Nanobody design against a RelE/StbE family toxin

The target is a bacterial addiction module toxin of the RelE/StbE family.

Target sequence: MKYNVELSDRFKREFKKLDKYTQKIIRSWIDKNLVGTENPRQYGKGLTANRSGQWRYRIGDYRLICQIEDSELIILALSVGHRR

Starting nanobody, numbered sequentially along the chain like the target: QVQLVESGGGSVQAGGSLRLSCAASGKTELINYLGWFRQAPGKEREGVAALQTFDGKTYYADSVKGRFTVSLDNAKNTVYLQMNSLKPEDTALYYCAALESFRPDRLNPSIYDYWGQGTQVTVSA

Backbone model:
């Protein structure tokens, strides 16, 4: 079972604000590690408590927050930004 | 809102070459894949070639491997399809398409968001 990656409107707005070099890094990471994956939780860490169901990935100095929807085999990218 | 405009179609004898162009305009910053598709009369639209904008990786249908080359000019936001050793079965309406999402099935026409109007390629025996 292979997952697809979908992009939320929030993710798209945040992604557009990043410089092109950072955008390329994040796109390449998503393509290599998430697109068509059979194990979306192989990397990253689940968010605890009030953010149940969300998964955080570290991409250099940036974080990618996703909602993993196992019934639909979708990794929904919710937000991206600097890890500070 | 992405607009795609194809050009470079025409008639050529078998064994000849053509180069198709597809100029992309509008909000192109989120496009991850650019692809070429074709549809012959009475047939379903099929994938020909695709290119990932962020790393340049390419994908080809088995029927065109070794004969067709897809490439991207980032400065012009223009994707090209160089078609060599053309055969009569390559005759079709060729479409450019773009996708903002990520998908493993990059040559599947049903996943693409934006489409051009098409350019006719006719290959005579």
């Amino acid at each position: 079972m292979k997952y697809n990656v979908e992009l939320s409107d929030r993710f798209k707005r945040e992604f557009k604000k990043l410089d092109k070099y950072t955008q390329k890094i994040i796109r390449s990471w998503i393509d290599k590690n998430l697109v068509g994956t059979e194990n979306p939780r192989q990397y990253g860490k689940g968010l605890t408590a009030n953010r149940s169901g969300q998964w955080r990935y570290r991409i250099g100095d940036y974080r990618l927050i996703c909602q993993i929807e196992d019934s639909e085999l979708i990794i929904l990218a919710l937000s991206v930004g600097h890890r500070r | 809102q992405v607009q795609l405009v194809e050009s470079g179609g025409g008639s050529v004898q078998a064994g000849g070459s053509l180069r198709l162009s597809c100029a992309a305009s509008g909000k192109t910053e989120l496009i991850n894949y650019l692809g070429w598709f074709r549809q012959a009369p009475g047939k379903e639209r099929e994938g020909v070639a695709a290119l990932q904008t962020f790393d340049g990786k390419t994908y080809y249908a088995d029927s065109v491997k070794g004969r067709f080359t897809v490439s991207l000019d980032n400065a012009k936001n223009t994707v090209y399809l160089q078609m060599n050793s053309l055969k009569p079965e390559d005759t079709a309406l060729y479409y450019c398409a773009a996708l903002e999402s990520f998908r493993p099935d990059r040559l599947n026409p049903s996943i693409y968001d934006y489409w051009g109007q098409g350019t006719q390629v006719t290959v005579s025996a």

Every structure and outcome here comes from prediction, and no binding has been measured.

The first step swaps the binder's isoleucine 31 to lysine, in CDR1, and the variant ranks lower than the starting design. Ile31 only grazes the target's Arg27, and with lysine there the nanobody cannot be placed reliably. A positive charge may be unwelcome so near an arginine, though no contacts are available to confirm it. The starting sequence remains the working design.

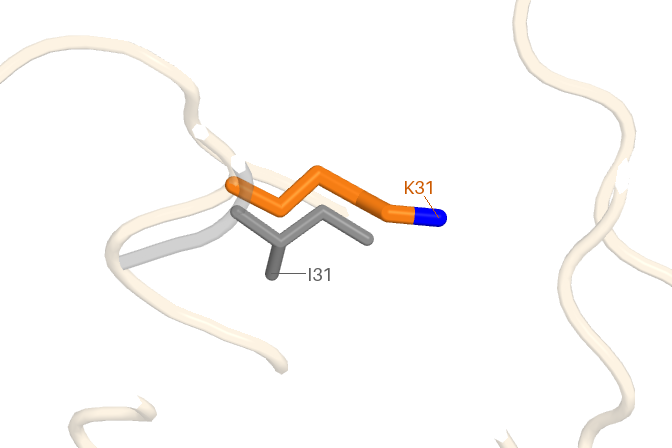
Isoleucine 31 to lysine, with the old side chain gray and the new one orange; target residues are blue in the close-ups, but none is near enough to appear here. The close-ups each come from a single predicted structure, whose polar contacts are dashed; the description keeps to bonds found in a majority of the models.

Swapping phenylalanine 54 to aspartate, in CDR2, gives a design that ranks far lower. The phenyl ring lies against the target's helical residues Arg27, Ser28 and Asp31, whereas the variant has no dependable docking position. Aspartate probably fails to replace that broad surface, and it would bring a negative charge toward the target's Asp31. Phe54 stays.

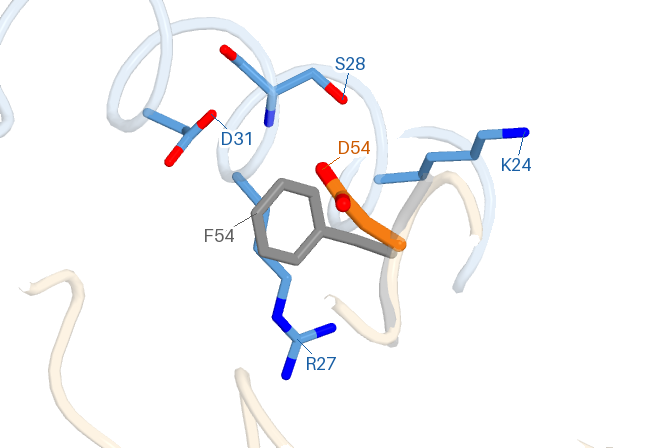
Phenylalanine 54 to aspartate, laid onto the earlier pose, with the target's Lys24, Arg27, Ser28 and Asp31.

With glutamate 29 to aspartate, in CDR1, the ranking is about the same. Glu29 rests against the target's Lys16 and forms a salt bridge with it, while its backbone hydrogen bonds to the target's Arg27. The shorter aspartate keeps only the backbone bond, which suggests that the salt bridge contributes little. The working design keeps Glu29.

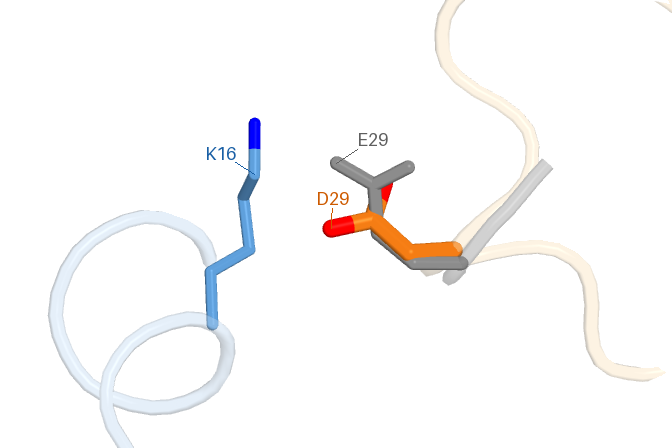
Glutamate 29 to aspartate, beside the target's Lys16.

The next step pairs phenylalanine 54 to tryptophan with aspartate 55 to asparagine, both in CDR2, and it ranks higher. Trp54 still covers the target's Arg27 and Asp31, but also reaches Lys24 and hydrogen bonds to Ser28. An indole offers more surface than a phenyl ring, along with an NH that can donate a bond. The binder's Asp55 sits near the like charge of the target's Asp31, while the neutral Asn55 makes no lasting contact. Better coverage and relief of repulsion could both help, and this step cannot separate them. Both swaps enter the working design.

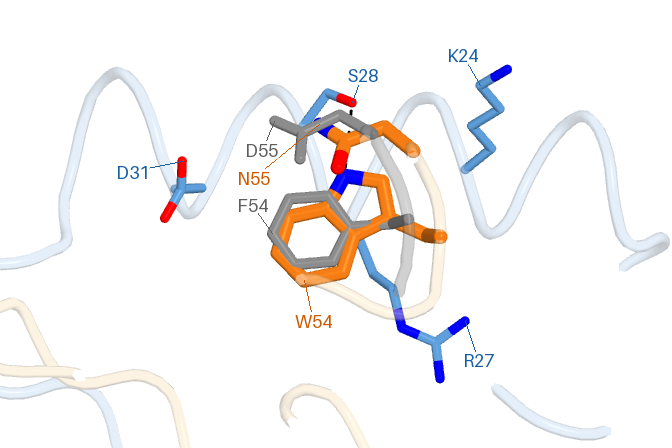
Phenylalanine 54 to tryptophan and aspartate 55 to asparagine, with the target's Lys24, Arg27, Ser28 and Asp31.

Arginine 103 to tyrosine, in CDR3, produces a variant that ranks higher. In the working design, Arg103 simply leans on Asn4, in a strand of the target. Tyrosine keeps that contact and hydrogen bonds to the target's Asn4 and Glu6. Nearby, the binder's Phe102 gains a backbone-to-backbone bond with the target's Val5, and its Pro104 settles against the target's Asn4. A rigid ring with a polar tip seems to seat the loop more closely along the strand. Tyr103 is carried forward.

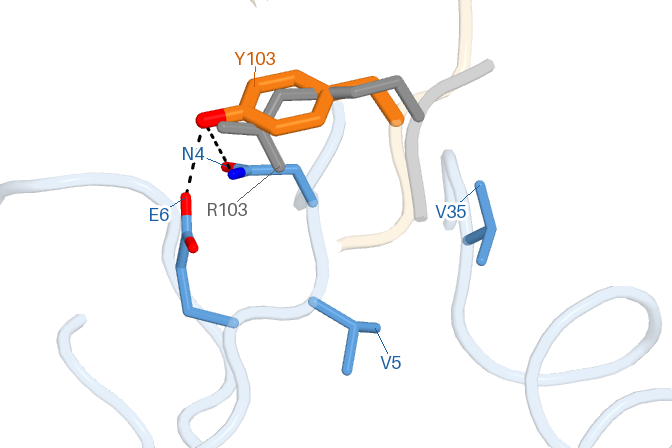
Arginine 103 to tyrosine, with the target's Asn4, Val5, Glu6 and Val35.

Changing tryptophan 54 to phenylalanine, with Asn55 left in place, ranks far lower. The smaller ring touches the target's Arg27, Ser28 and Asp31 but cannot hydrogen bond to Ser28. The binder's Pro104 also loses contact with the target's Asn4, and new bonds from the binder's Tyr33 and Gln52 to the target's Asp31 evidently do not compensate. This step isolates position 54 and shows that tryptophan matters in its own right, although the contribution of Asn55 remains unknown. Trp54 is retained.

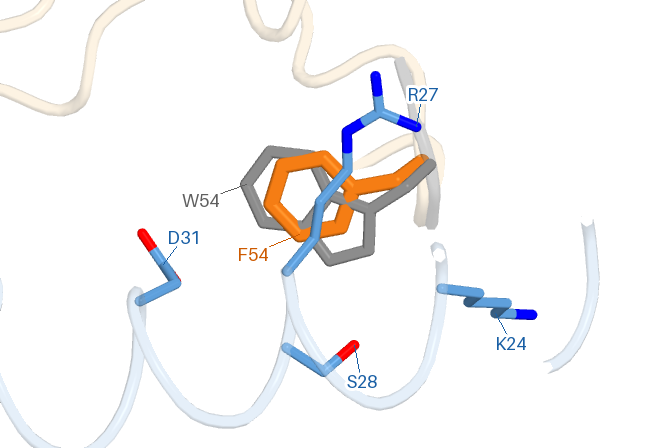
Tryptophan 54 to phenylalanine, with the target's Lys24, Arg27, Ser28 and Asp31.

When leucine 30 to valine in CDR1 is combined with tyrosine 103 to tryptophan in CDR3, the result ranks far lower. Before the swaps, Leu30 lies against the target's Lys12 and Lys16, and Tyr103 bonds to the target's Asn4 and Glu6. Afterward, the position of the whole nanobody is uncertain. Valine may be too short to reach the lysines, and tryptophan is bulkier than tyrosine and lacks its hydroxyl, but either swap or both could be responsible. Neither is kept.

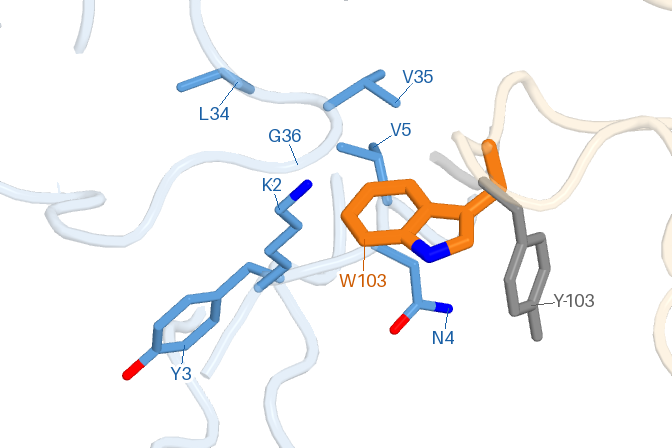
Tyrosine 103 to tryptophan, laid onto the earlier pose, with the target's Lys2, Tyr3, Asn4, Val5, Leu34, Val35 and Gly36.

Tyrosine 103 to leucine ranks far lower than the working design. Leucine still touches the target's Asn4, but its hydrocarbon side chain cannot make tyrosine's hydrogen bonds to Asn4 and Glu6. Hydrophobic bulk alone appears to be a poor match for this polar face of the strand. The binder's Tyr33 and Gln52 again pick up bonds to the target's Asp31 without rescuing the variant, and Tyr103 stays.

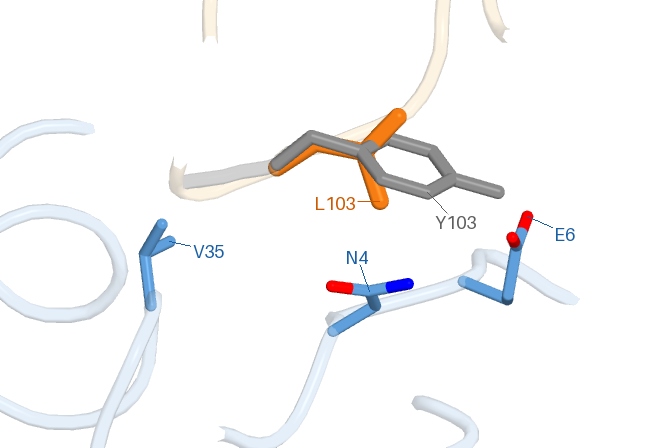
Tyrosine 103 to leucine, with the target's Asn4, Glu6 and Val35.

A swap of tyrosine 33 to phenylalanine, in CDR1, leaves the design ranking lower. Tyr33 only brushes the target's Asp31 and Val35, and Phe33 has no consistent contact. Hydrogen bonds also disappear elsewhere, from the binder's Asn32 to the target's Arg27 and from its Trp54 to the target's Ser28. The hydroxyl may therefore help hold neighboring residues in position despite doing little directly. The swap is dropped.

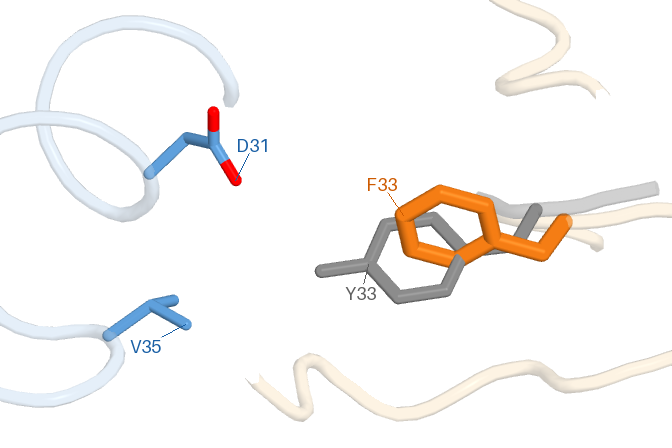
Tyrosine 33 to phenylalanine, near the target's Asp31 and Val35.

Asparagine 32 to serine, also in CDR1, ranks higher. Both residues hydrogen bond to the target's Arg27, so the direct contact is preserved. The difference appears at the binder's Leu30, whose backbone now bonds to that arginine too. The smaller serine plausibly lets the loop draw closer around Arg27, whose guanidinium group can donate to several oxygens at once. Ser32 joins the working design.

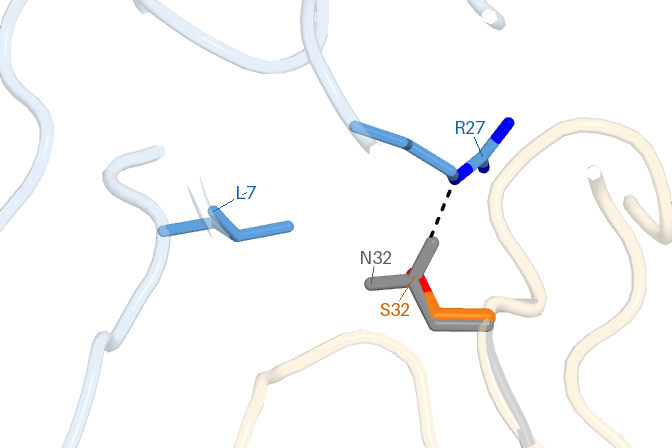
Asparagine 32 to serine, with the target's Leu7 and Arg27.

Serine 101 to phenylalanine and tyrosine 103 to asparagine, made together in CDR3, rank far lower. In the working design, both Ser101 and Tyr103 touch the target's Glu6 and hydrogen bond to it, and Tyr103 also lies on the target's Asn4. The variant yields no trustworthy complex. Phenylalanine replaces a small hydroxyl with a large nonpolar ring, while asparagine has much less reach than tyrosine. Both could disturb the hold on Glu6, so neither can be singled out, and both are discarded.

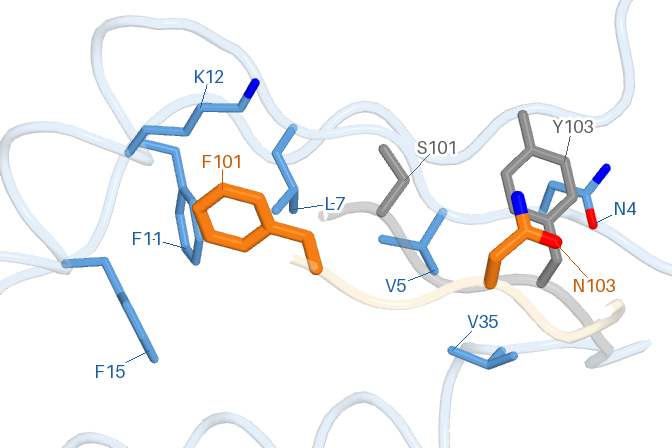
Serine 101 to phenylalanine and tyrosine 103 to asparagine, with the target's Asn4, Val5, Leu7, Phe11, Lys12, Phe15 and Val35.

After serine 101 to aspartate, the design ranks far lower. Aspartate still touches the target's Glu6, but it turns a hydrogen bond into a close approach of like charges. It finds a bond to the backbone of the target's Leu7, while the binder's Tyr103 no longer rests against Glu6. Repulsion between the carboxylates is the likely cause, and Ser101 remains.

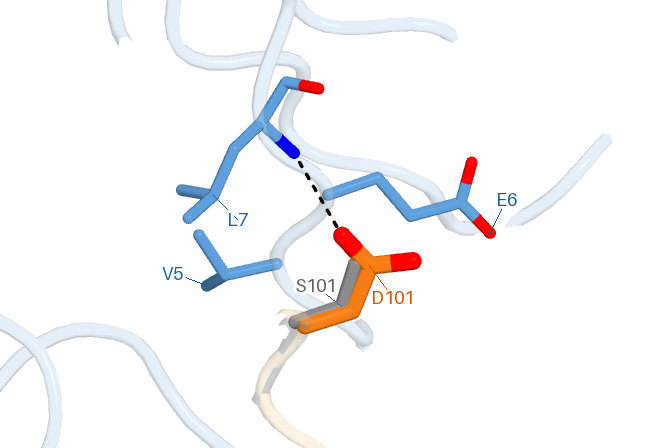
Serine 101 to aspartate, with the target's Val5, Glu6 and Leu7.

The variant with proline 104 to serine, in CDR3, ranks higher. Pro104 sits against Val35 and Gly36 in a loop of the target. Ser104 gives up those contacts and forms a backbone hydrogen bond to the target's Asn4, while the backbone of the binder's Ile31 gains a bond to the target's Arg27. Proline has no backbone NH and restricts the shape of a loop, so replacing it may free CDR3 to meet the strand more favorably. Ser104 is carried forward.

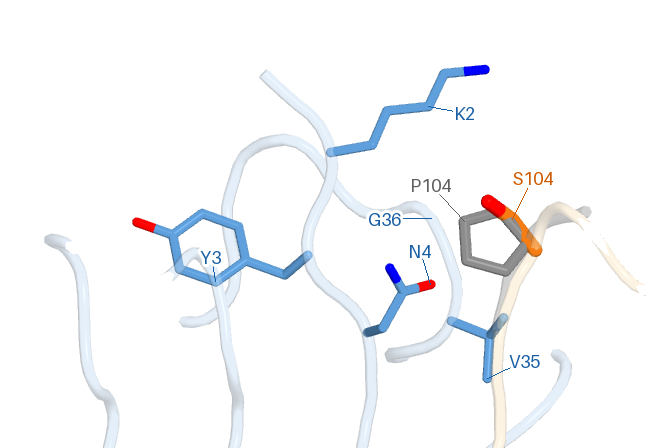
Proline 104 to serine, with the target's Lys2, Tyr3, Asn4, Val35 and Gly36.

Glutamate 29 to glycine leaves the ranking essentially unchanged. Removing the side chain ends its contact with the target's Lys16, but the backbone bond to the target's Arg27 survives. Together with the aspartate variant, this suggests that position 29 contributes mainly through its backbone. The working design continues with Glu29.

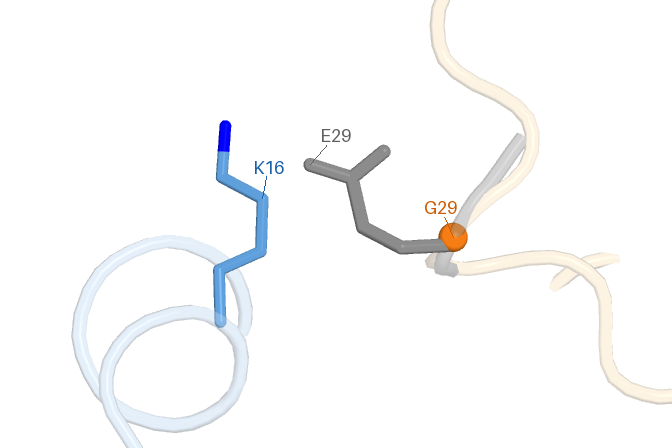
Glutamate 29 to glycine, beside the target's Lys16.

A step from serine 104 to lysine ranks about level with the working design. Lysine preserves the backbone bond to the target's Asn4 and adds contact with its Gly36, and the binder's Glu29 gains a hydrogen bond to the target's Gln23. These additions bring no clear benefit. That such different side chains fare alike supports the idea that the backbone is what counts at 104. Serine stays.

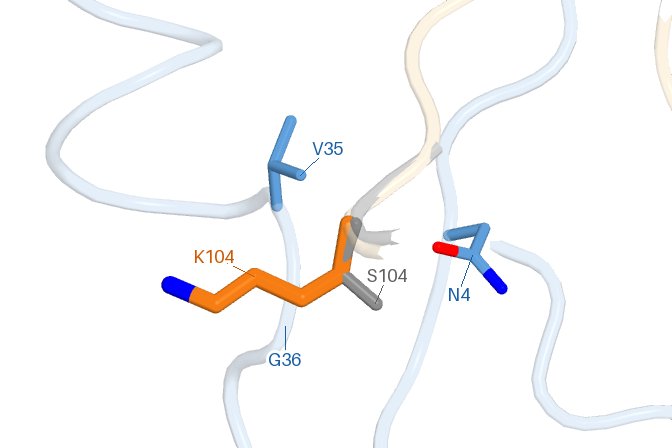
Serine 104 to lysine, with the target's Asn4, Val35 and Gly36.

With tyrosine 103 to valine, the nanobody ranks far lower. Valine touches the target's Asn4 but loses both the contact and the hydrogen bond with its Glu6. The binder's Ser101 loses its own bond to Glu6 as well. Like leucine, valine seems to lack the reach and the polar tip needed to hold this stretch of CDR3 against the strand. Tyr103 is kept.

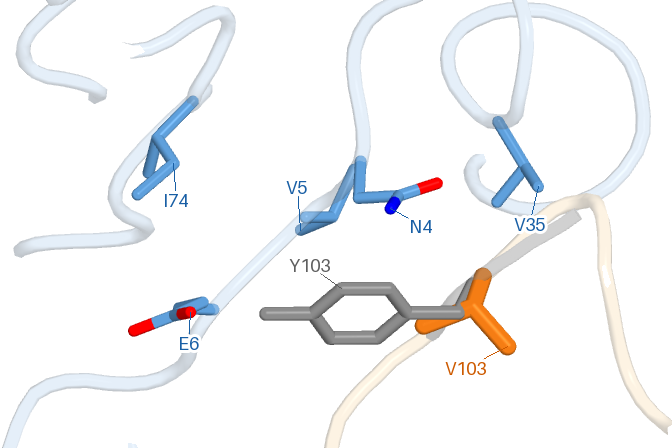
Tyrosine 103 to valine, with the target's Asn4, Val5, Glu6, Val35 and Ile74.

Isoleucine 31 to tryptophan in CDR1, together with tyrosine 103 to glutamine in CDR3, ranks far lower. Trp31 keeps the backbone bond to the target's Arg27. Gln103 touches the target's Asn4 and hydrogen bonds to Asn4 and Glu6, though it does not lie against Glu6 as tyrosine does. The binder's Ser101 loses its bond to the target's Glu6, and its Gln52 gains one to the target's Asp31. These modest changes do not fully explain so large a drop. The ring at 103 may matter beyond hydrogen bonding, or the bulk at 31 may be at fault. Neither swap is adopted.

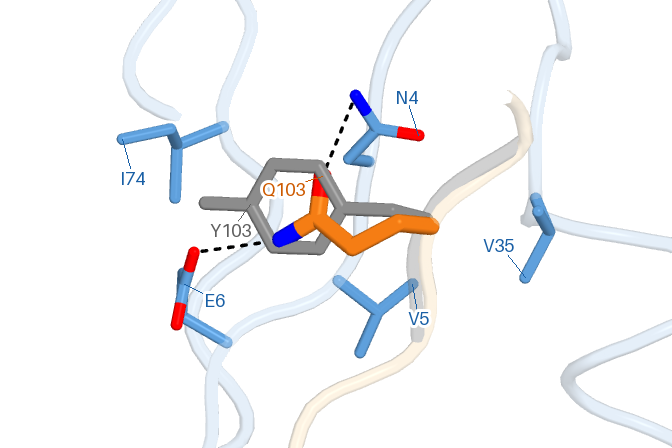
Tyrosine 103 to glutamine, with the target's Asn4, Val5, Glu6, Val35 and Ile74.

Making leucine 30 to glycine in CDR1 alongside phenylalanine 102 to glycine in CDR3 gives a variant that ranks far lower. Leu30 lies on the target's Lys12 and Lys16 and bonds to its Arg27 through the backbone. Phe102 nestles among the target's Val5, Leu7, Arg27, Ile30 and Val35 and pairs with the backbone of Val5. With glycine at both positions, no convincing arrangement emerges. Losing so much nonpolar surface and loosening both loops probably explains it, though each swap's share is unknown. The working design stands.

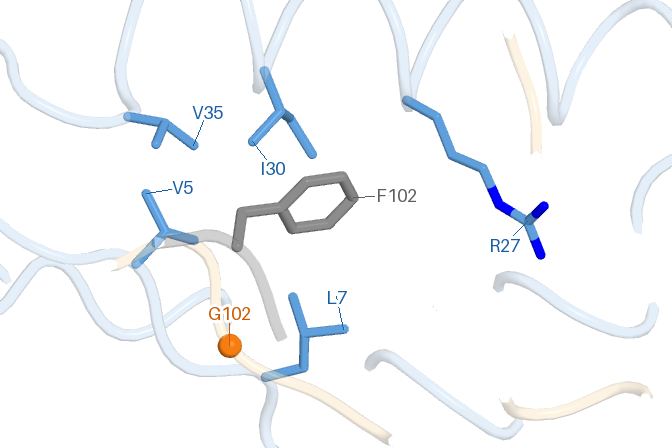
Phenylalanine 102 to glycine, with the target's Val5, Leu7, Arg27, Ile30 and Val35.

The best design overall carries asparagine 32 to serine, phenylalanine 54 to tryptophan, aspartate 55 to asparagine, arginine 103 to tyrosine and proline 104 to serine. It ranks far higher than the starting design, and its interface is predicted with confidence.

Final sequence: QVQLVESGGGSVQAGGSLRLSCAASGKTELISYLGWFRQAPGKEREGVAALQTWNGKTYYADSVKGRFTVSLDNAKNTVYLQMNSLKPEDTALYYCAALESFYSDRLNPSIYDYWGQGTQVTVSA

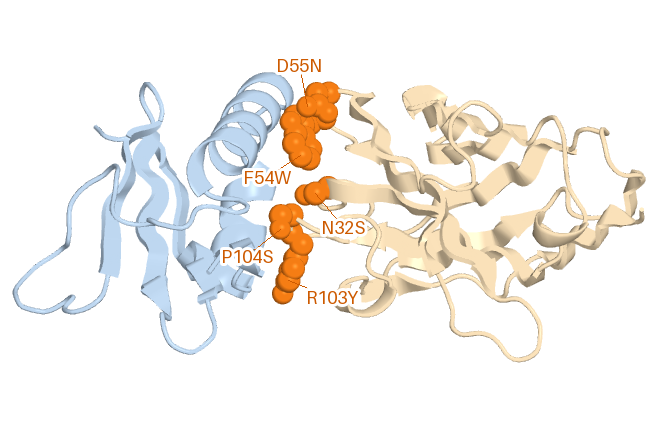
The final complex, with the target pale blue, the binder pale orange and the side chains that differ from the start as orange spheres.

Against this target, the predictions favor a CDR3 that runs along the strand from Asn4 to Leu7. On the binder, that means a small hydroxyl at 101 and tyrosine at 103 to engage the target's Glu6, and a residue such as serine or lysine at 104 whose backbone can bond to the target's Asn4. The binder's Phe102 fills a largely hydrophobic patch, and its Leu30 rests on the target's lysines, though neither is tested alone. The binder's Glu100 and Arg106 form modelled salt bridges with the target's Lys12 and Asp31, but are never varied.

On the helical surface, the predictions favor tryptophan at binder position 54, spanning the target's Lys24 to Asp31, with neutral asparagine beside it. They also favor a CDR1 that surrounds the target's Arg27 with backbone bonds from positions 29 to 31 and a small serine at 32, with Tyr33 retained. The side chain at 29 appears dispensable. The binder changes to avoid are aspartate at 54 or 101, lysine at 31, a return to phenylalanine at 54 or proline at 104, loss of the hydroxyl at 33, and aliphatic side chains at 103.